# Redesigning a nanobody against a DUF4325 protein

The target is a DUF4325 domain-containing protein from Pseudomonadota.

Target sequence: MAYAMNTMRSNISLNQYARGHLVGARATASPLREEVEIALAQGFEVAFDFSGVEATQSFIDELVGVLILRHGPDILGRLIFKSCSEDVQAIIEFVATDRCDQYIKSHSH

Starting nanobody, numbered sequentially along the chain: QLQLVESGGGLVQAGGSMRLSCAASRNFSQLTMGWHRQAPGKQRELVAKIYFVITDYADSVKGRFTISRDNTKNTVYLQMNSLKVEDTAVYYCAAYDNADSKTYWGQGTQVTVSS

Backbone model:
């Protein structure tokens, strides 16, 4: 599925939400996550373009972590992360791993 | 670009276990990593793939093979249990970059399962 997708894709450029080179506020992330949820409900994949920006853990958690908690780990297969710095890559991996583990523990039996 | 080097292949008796490793030349946390195999006279087929925590397996290996990864070591693994003669193949590591639809391949490692 995530291997070679030819599915409808919504592209979100994160530089438009940055102050300088940083996207940090949960208040910025929360309405964006809601737009992402609408796109996902319509059958889109969503691509986040991090060109030219850094992002905080709290921004990424509100944007991606909350998606995982609401919709389960399978939602990650419909999220694409483009042009991430090494720091952003590490934050995404940490948040995704942590929130997937949290979801599984709360739904395991 | 991205270089992938497989290791861990060899000869094993049917019913045995083996773990393959694939070392990547740089971080692959945002890539789909996978294992493919090609038996003599057959087309290369997907065995397993992993994207973050999401895994998928060919029906023929479900319950016997497990893909996993260690991002701190830039390494992806294939644990193969309950091996069958039919699992004999060259196993290839692959990385797929969903953003640009590029696929990177390793050189392969031979797995031979004897009866």
């Amino acid at each position: 599925m995530a291997y070679a997708m030819n599915t409808m894709r919504s592209n979100i450029s994160l530089n438009q939400y940055a102050r300088g080179h940083l996207v940090g506020a949960r208040a910025t992330a929360s309405p964006l996550r809601e737009e992402v949820e609408i796109a996902l409900a319509q059958g889109f994949e969503v691509a986040f373009d991090f060109s030219g920006v850094e992002a905080t853990q709290s921004f990424i958690d509100e944007l991606v972590g909350v998606l995982i908690l609401r919709h389960g780990p399978d939602i990650l297969g419909r999220l694409i992360f483009k042009s991430c710095s090494e720091d952003v890559q590490a934050i995404i991996e940490f948040v995704a791993t942590d929130r997937c583990d949290q979801y599984i523990k709360s739904h395991s039996h | 670009q991205l270089q992938l080097v497989e290791s861990g292949g060899g000869l094993v008796q049917a019913g045995g276990s083996m773990r393959l490793s694939c070392a990547a030349s740089r971080n692959f946390s945002q890539l789909t990593m996978g294992w493919h195999r090609q038996a003599p006279g057959k087309q290369r087929e997907l065995v397993a793939k992993i994207y973050f925590v999401i895994t998928d397996y060919a029906d023929s290996v479900k319950g016997r093979f497990t893909i996993s990864r260690d991002n701190t070591k830039n390494t992806v693994y294939l644990q193969m249990n309950s091996l069958k003669v039919e699992d004999t193949a060259v196993y290839y590591c692959a990385a797929y970059d969903n953003a640009d639809s590029k696929t990177y391949w390793g050189q392969g490692t031979q797995v031979t399962v004897s009866s």

Every structure and every verdict on binding here comes from computation rather than measurement.

## 1. Ile54Tyr

Ile54Tyr is predicted to be strongly unfavorable for binding compared with the reference, the best design so far, which for now is the starting nanobody. In the binder's CDR2 loop, Ile54 rests against the target's helical residues Asp74 and Leu76. The mutant has no reliable modelled placement, so we can only infer that the ring is too bulky here. Ile54 stays.

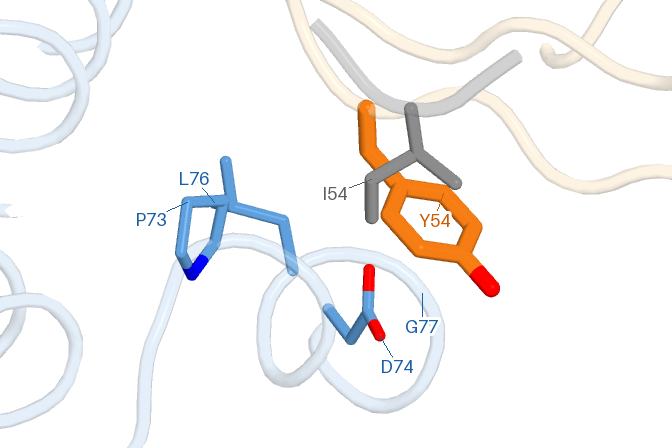
Ile54Tyr beside target Pro73, Asp74, Leu76 and Gly77, with the old side chain gray, the new one orange and target residues blue. These views use one predicted model apiece and draw its polar contacts as dashes; the discussion ignores those that don't recur across predictions.

## 2. Thr32Phe/Ile54Arg

The binder bearing Thr32Phe/Ile54Arg is predicted to engage the target far less tightly than the reference does. Binder Thr32, in CDR1, has no lasting target contact to lose. Arginine might seem a partner for target Asp74, but no convincing complex emerges. Its length and charge may suit target Leu76 poorly, though either replacement could be responsible. Both are dropped.

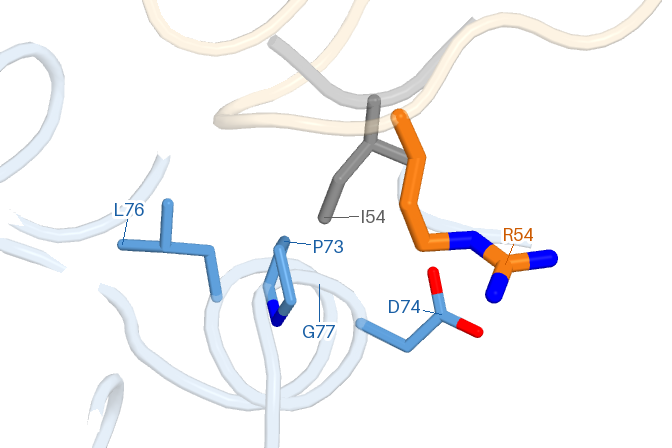
Ile54Arg, laid onto the reference pose, near target Pro73, Asp74, Leu76 and Gly77.

## 3. Gln30Arg/Gly34Pro/Val53Thr

When you put Gln30Arg/Gly34Pro/Val53Thr into the binder, predicted affinity falls sharply. In the reference, binder Gln30 touches target Gln89, and binder Val53 touches target Cys100. The mutant's placement is too uncertain to assign blame. Although Gly34 has no regular target partner, proline there could distort the nanobody's own backbone. The reference stands.

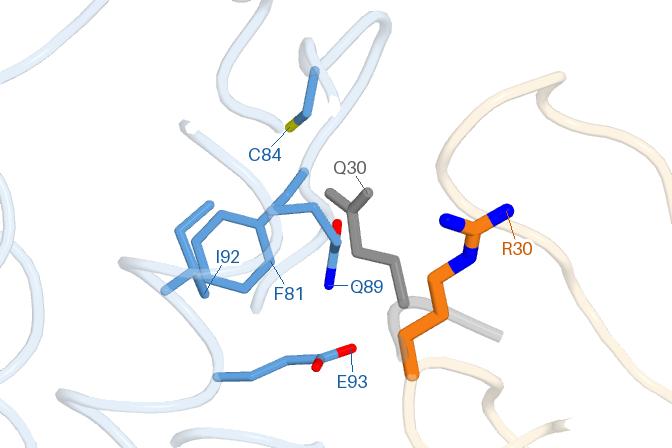
Gln30Arg near target Phe81, Cys84, Gln89, Ile92 and Glu93.

## 4. Tyr96Leu

With Tyr96Leu, interaction with the target is expected to be essentially unaffected. The tyrosine, in CDR3, lies against target Ala2, Tyr3 and Ala4, whereas leucine makes no persistent contact. This suggests that touching the target's N-terminus contributes little. With no clear gain, the replacement is not kept.

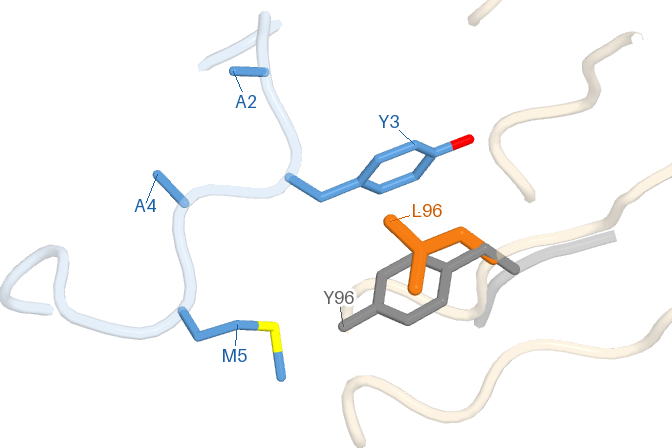
Tyr96Leu beside target Ala2, Tyr3, Ala4 and Met5.

## 5. Asn27Tyr/Ser29Lys/Gly34Asn

The thing to know about Asn27Tyr/Ser29Lys/Gly34Asn is that it greatly weakens the predicted interaction. In the reference's CDR1, Asn27 grazes target Gln89 and Ser29 sits against target Glu93. Lysine could in principle pair with that glutamate, but the mutant finds no dependable binding position. Losing binder Gly34 again is one possible cause. None of the three is retained.

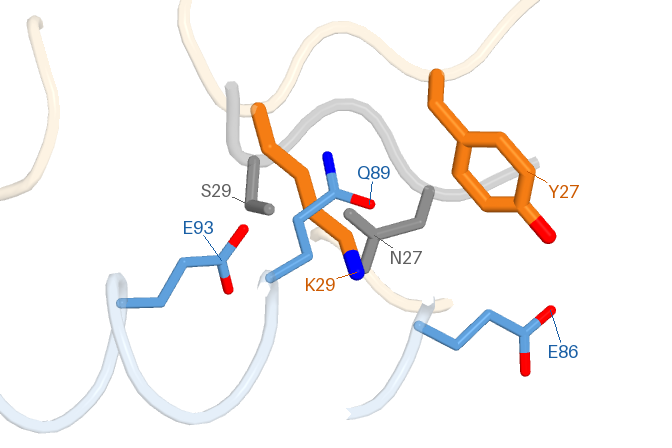
Ser29Lys and Asn27Tyr near target Glu86, Gln89 and Glu93.

## 6. Gln30Asn/Asn98Ser/Ala99Leu

Computationally, the binder carrying Gln30Asn/Asn98Ser/Ala99Leu binds unfavorably compared with the reference. Shortening binder Gln30 may pull it away from target Gln89. In CDR3, the original Asn98 only brushes target Ala2, Arg9 and Ile80, while Ala99 meets target Lys82. Without a trustworthy model of the new complex, the cause remains open. The mutant is set aside.

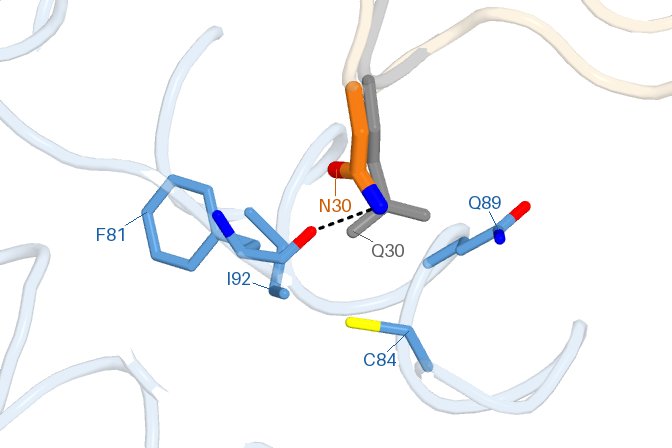
Gln30Asn near target Phe81, Cys84, Gln89 and Ile92.

## 7. Phe52Arg

Phe52Arg is highly unfavorable for predicted binding. The CDR2 phenylalanine nestles among target Leu76, Phe81, Ile92, Glu93 and Ala96, a mostly hydrophobic patch. Arginine yields no credible bound arrangement, probably because burying a charge here costs more than nearby Glu93 could repay. Phe52 stays.

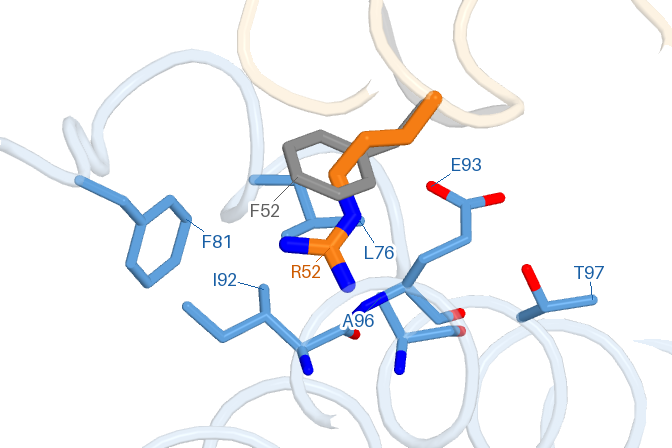
Phe52Arg, laid onto the reference pose, among target Leu76, Phe81, Ile92, Glu93 and Ala96.

## 8. Tyr96Asp/Asn98Arg

With Tyr96Asp/Asn98Arg, interaction with the target is predicted to be favored. Where binder Asn98 made only glancing contact, Arg98 forms a salt bridge with target Glu45, hydrogen-bonds to the backbone of target Gly77 and lies along target Ile80. It also makes a backbone hydrogen bond with target Arg9, although their positive charges sit close together.

Binder Asp96 gives up the N-terminal contacts, as leucine did without evident cost. Arginine is therefore the likelier contributor, but this mutant does not separate the two. Both enter the new reference.

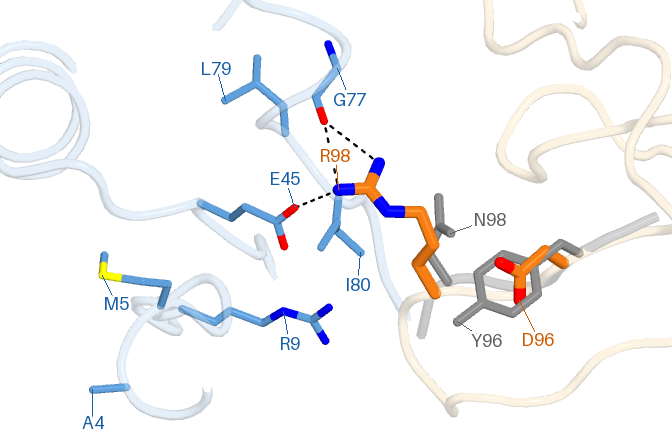
Asn98Arg and Tyr96Asp with target residues including Arg9, Glu45, Gly77 and Ile80.

## 9. Phe28Val/Gln30Leu/Ile54Val

The binder bearing Phe28Val/Gln30Leu/Ile54Val is predicted to engage the target more tightly than the reference does. Binder Leu30 keeps the contact with target Gln89 and adds Cys84 and Ile92, plausibly suiting these nonpolar neighbors better than glutamine. Binder Val28 only skims Gln89, and Val54 sits lightly against target Pro73, Asp74, Leu76 and Gly77.

Elsewhere, binder Asn27 gains a hydrogen bond to Gln89. Target Glu93 gains packing from binder Asn71 but loses its contact with Phe52 and its salt bridge with Arg69, so that bridge appears dispensable. All three replacements carry forward and share the credit.

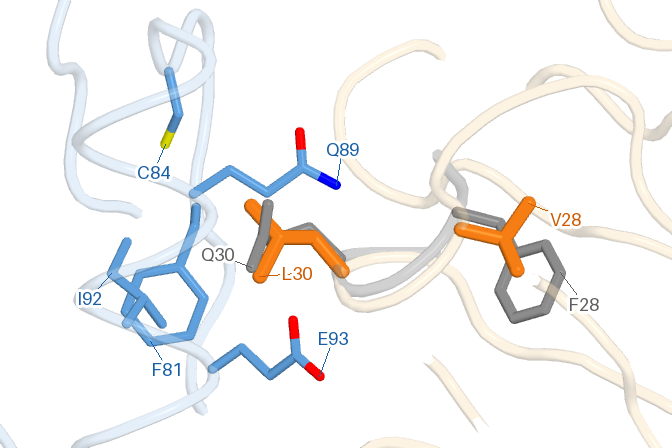
Gln30Leu and Phe28Val near target Phe81, Cys84, Gln89, Ile92 and Glu93.

## 10. Leu30Trp/Phe52Trp/Ala99Asp

When you put Leu30Trp/Phe52Trp/Ala99Asp into the binder, computed affinity falls. Binder Trp30 reaches target Phe81, while Trp52 loses that residue and picks up target Glu93. Binder Asp99 adds a hydrogen bond to the backbone of target Ser83. However, binder Asn27 and Ser29 lose hydrogen bonds to target Gln89, so the larger rings may be crowding CDR1 out of position. The reference is unchanged.

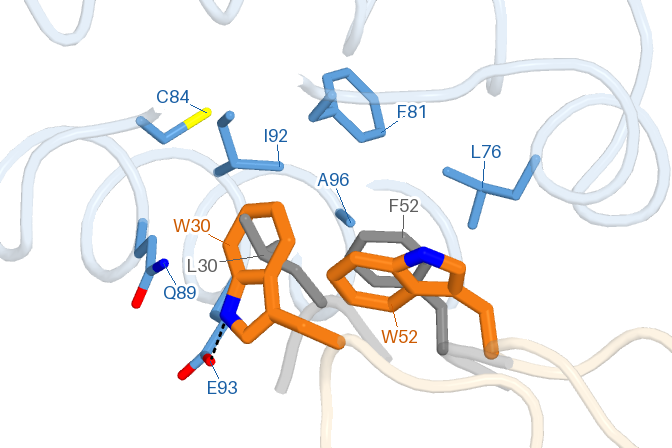
Phe52Trp and Leu30Trp among target Leu76, Phe81, Cys84, Gln89, Ile92, Glu93 and Ala96.

## 11. Val53Ala/Arg98Gln

The thing to know about Val53Ala/Arg98Gln is that it severely weakens the modelled interaction. Binder Ala53 no longer reaches target Cys100. Binder Gln98 still touches target Ile80, but this shorter, neutral side chain loses the salt bridge to Glu45 and the hydrogen bond to Gly77. Either replacement could explain the drop, and neither is kept.

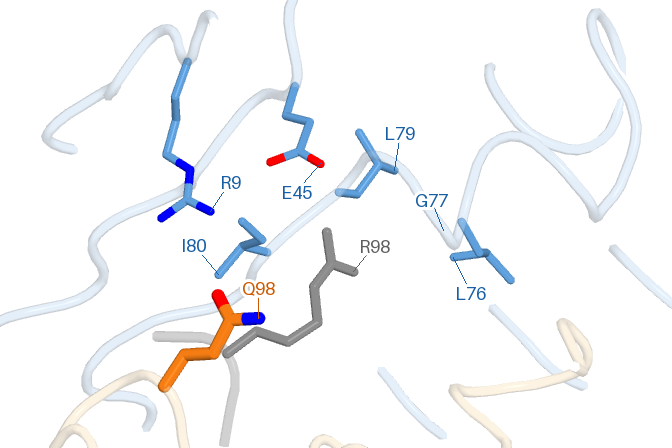
Arg98Gln near target Arg9, Glu45, Gly77 and Ile80.

## 12. Leu30Ala/Arg98Lys/Ala99Glu

Computationally, the binder carrying Leu30Ala/Arg98Lys/Ala99Glu binds much less favorably than the reference. Binder Ala30 loses target Cys84 and Ile92, and CDR1's hydrogen bonds to target Gln89 disappear. Binder Lys98 still bonds to target Gly77 but misses Glu45 and Ile80, suggesting that charge alone cannot stand in for arginine's broad tip. A new hydrogen bond from binder Glu99 to the backbone of target Ser83 does not rescue the mutant, which is discarded.

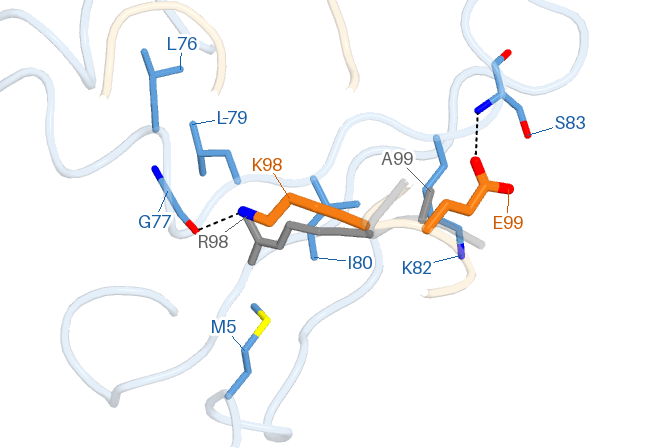
Arg98Lys and Ala99Glu near target Gly77, Ile80, Lys82 and Ser83.

## 13. Tyr51Phe/Ala99Asn

Tyr51Phe/Ala99Asn is predicted to be very unfavorable for binding. Without its hydroxyl, the CDR2 ring at position 51 loses a hydrogen bond to the backbone of target Leu79. It also leaves target Gly77, retaining only Leu76. Binder Asn99 touches target Lys82 just as alanine did, making the hydroxyl the leading suspect, even though binder Arg98 picks up a bond to Leu79. Neither replacement carries forward.

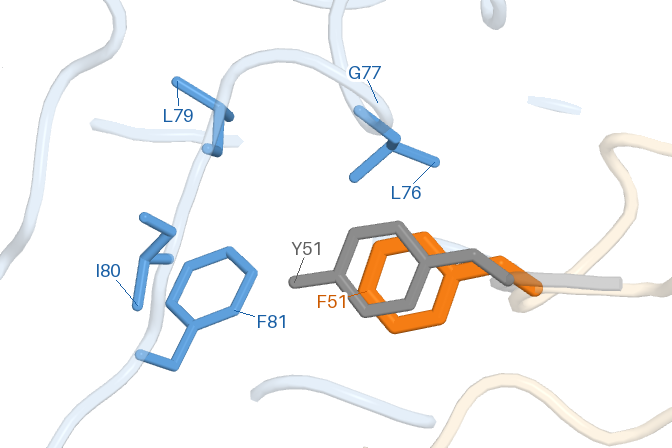
Tyr51Phe beside target Leu76, Gly77, Leu79, Ile80 and Phe81.

## 14. Phe52Leu

The binder bearing Phe52Leu is expected to hold the target less tightly than the reference does. Leucine retains target Leu76 but loses Phe81, Ile92 and Ala96, while binder Asn27 lets go of target Gln89. Hydrophobicity alone seems insufficient: the patch apparently needs a ring broad enough to span it. The reference keeps Phe52.

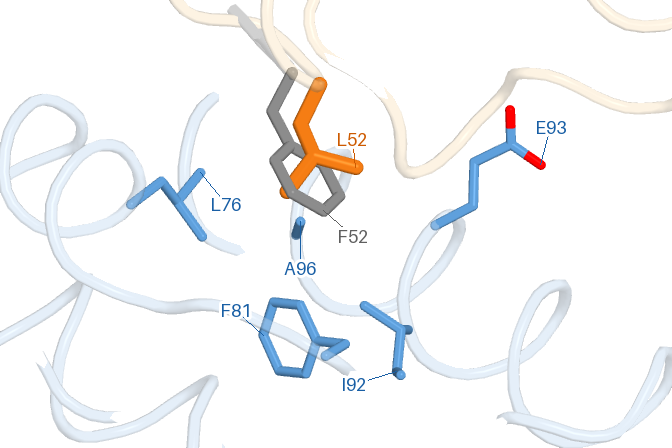
Phe52Leu among target Leu76, Phe81, Ile92, Glu93 and Ala96.

## 15. Asp100Glu

When you put Asp100Glu into the binder, predicted affinity rises. This CDR3 replacement keeps the negative charge and lengthens the side chain by one carbon. Neither residue consistently touches the target, so the contacts do not explain the gain. The mutant becomes the reference.

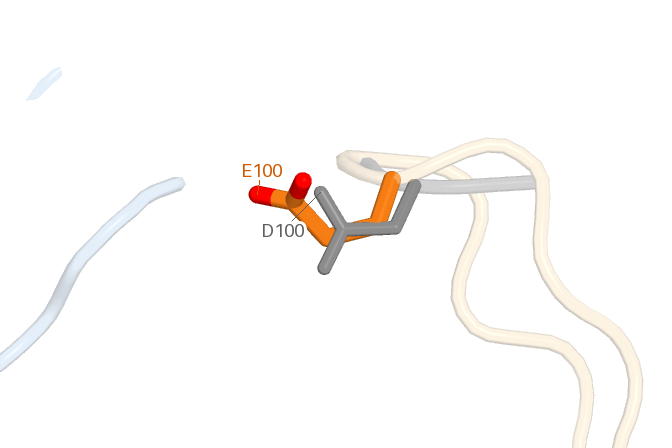
Asp100Glu in the binder, with no target residue close enough to be drawn.

## 16. Ser29Ile

With Ser29Ile, interaction with the target is predicted to be favored. The CDR1 serine rests against target Glu93, whereas isoleucine spans both Glu93 and Gln89, a helical turn apart. It plausibly covers the nonpolar stems of these polar side chains. Binder Leu30 also gains contact with target Phe81, and binder Val54 settles against target Leu76. The replacement is kept.

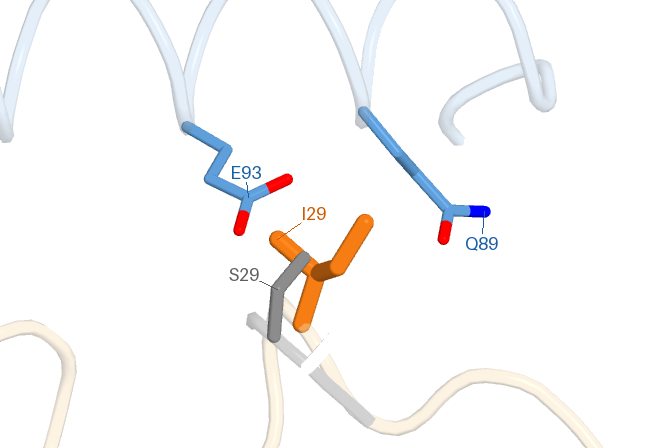
Ser29Ile beside target Gln89 and Glu93.

## What the predictions favor

The best design overall carries Phe28Val/Ser29Ile/Gln30Leu/Ile54Val/Tyr96Asp/Asn98Arg/Asp100Glu. Its predicted binding is far better than the starting nanobody's, and its interface is modelled with confidence.

Final sequence: QLQLVESGGGLVQAGGSMRLSCAASRNVILLTMGWHRQAPGKQRELVAKIYFVVTDYADSVKGRFTISRDNTKNTVYLQMNSLKVEDTAVYYCAADDRAESKTYWGQGTQVTVSS

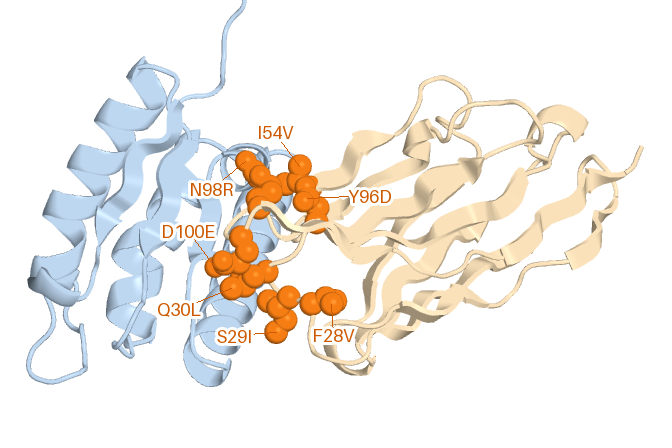
The whole final complex, with the target pale blue, the binder pale orange and side chains that differ from the start as orange spheres.

The predictions favor well-fitted hydrophobic side chains over the target's Leu76, Phe81, Ile92 and Ala96. On the binder, that means phenylalanine at 52 and probably leucine at 30, flanked by isoleucine at 29 and compact aliphatic residues such as valine at 53 and 54.

Around this core, they favor specific polar contacts: binder Tyr51 to the backbone of target Leu79, and binder Arg98 to target Glu45 and Gly77. The evidence for both comes from combined replacements. Binder Asn27 and framework Asn71 add hydrogen bonds to target Gln89 and Glu93, respectively. Alanine suffices at binder position 99, and glutamate is preferred at 100 for reasons that remain unclear.

The clearest things to avoid in the binder are arginine or leucine at 52 and tyrosine at 54. Combined replacements also argue against paired tryptophans at 30 and 52, shrinking 30 or 53 to alanine, and giving up Gly34, Tyr51 or Arg98. Placing a positive charge near target Asp74 or Glu93 brings no predicted gain in these mutants, and snug nonpolar packing appears to suit that part of the surface better.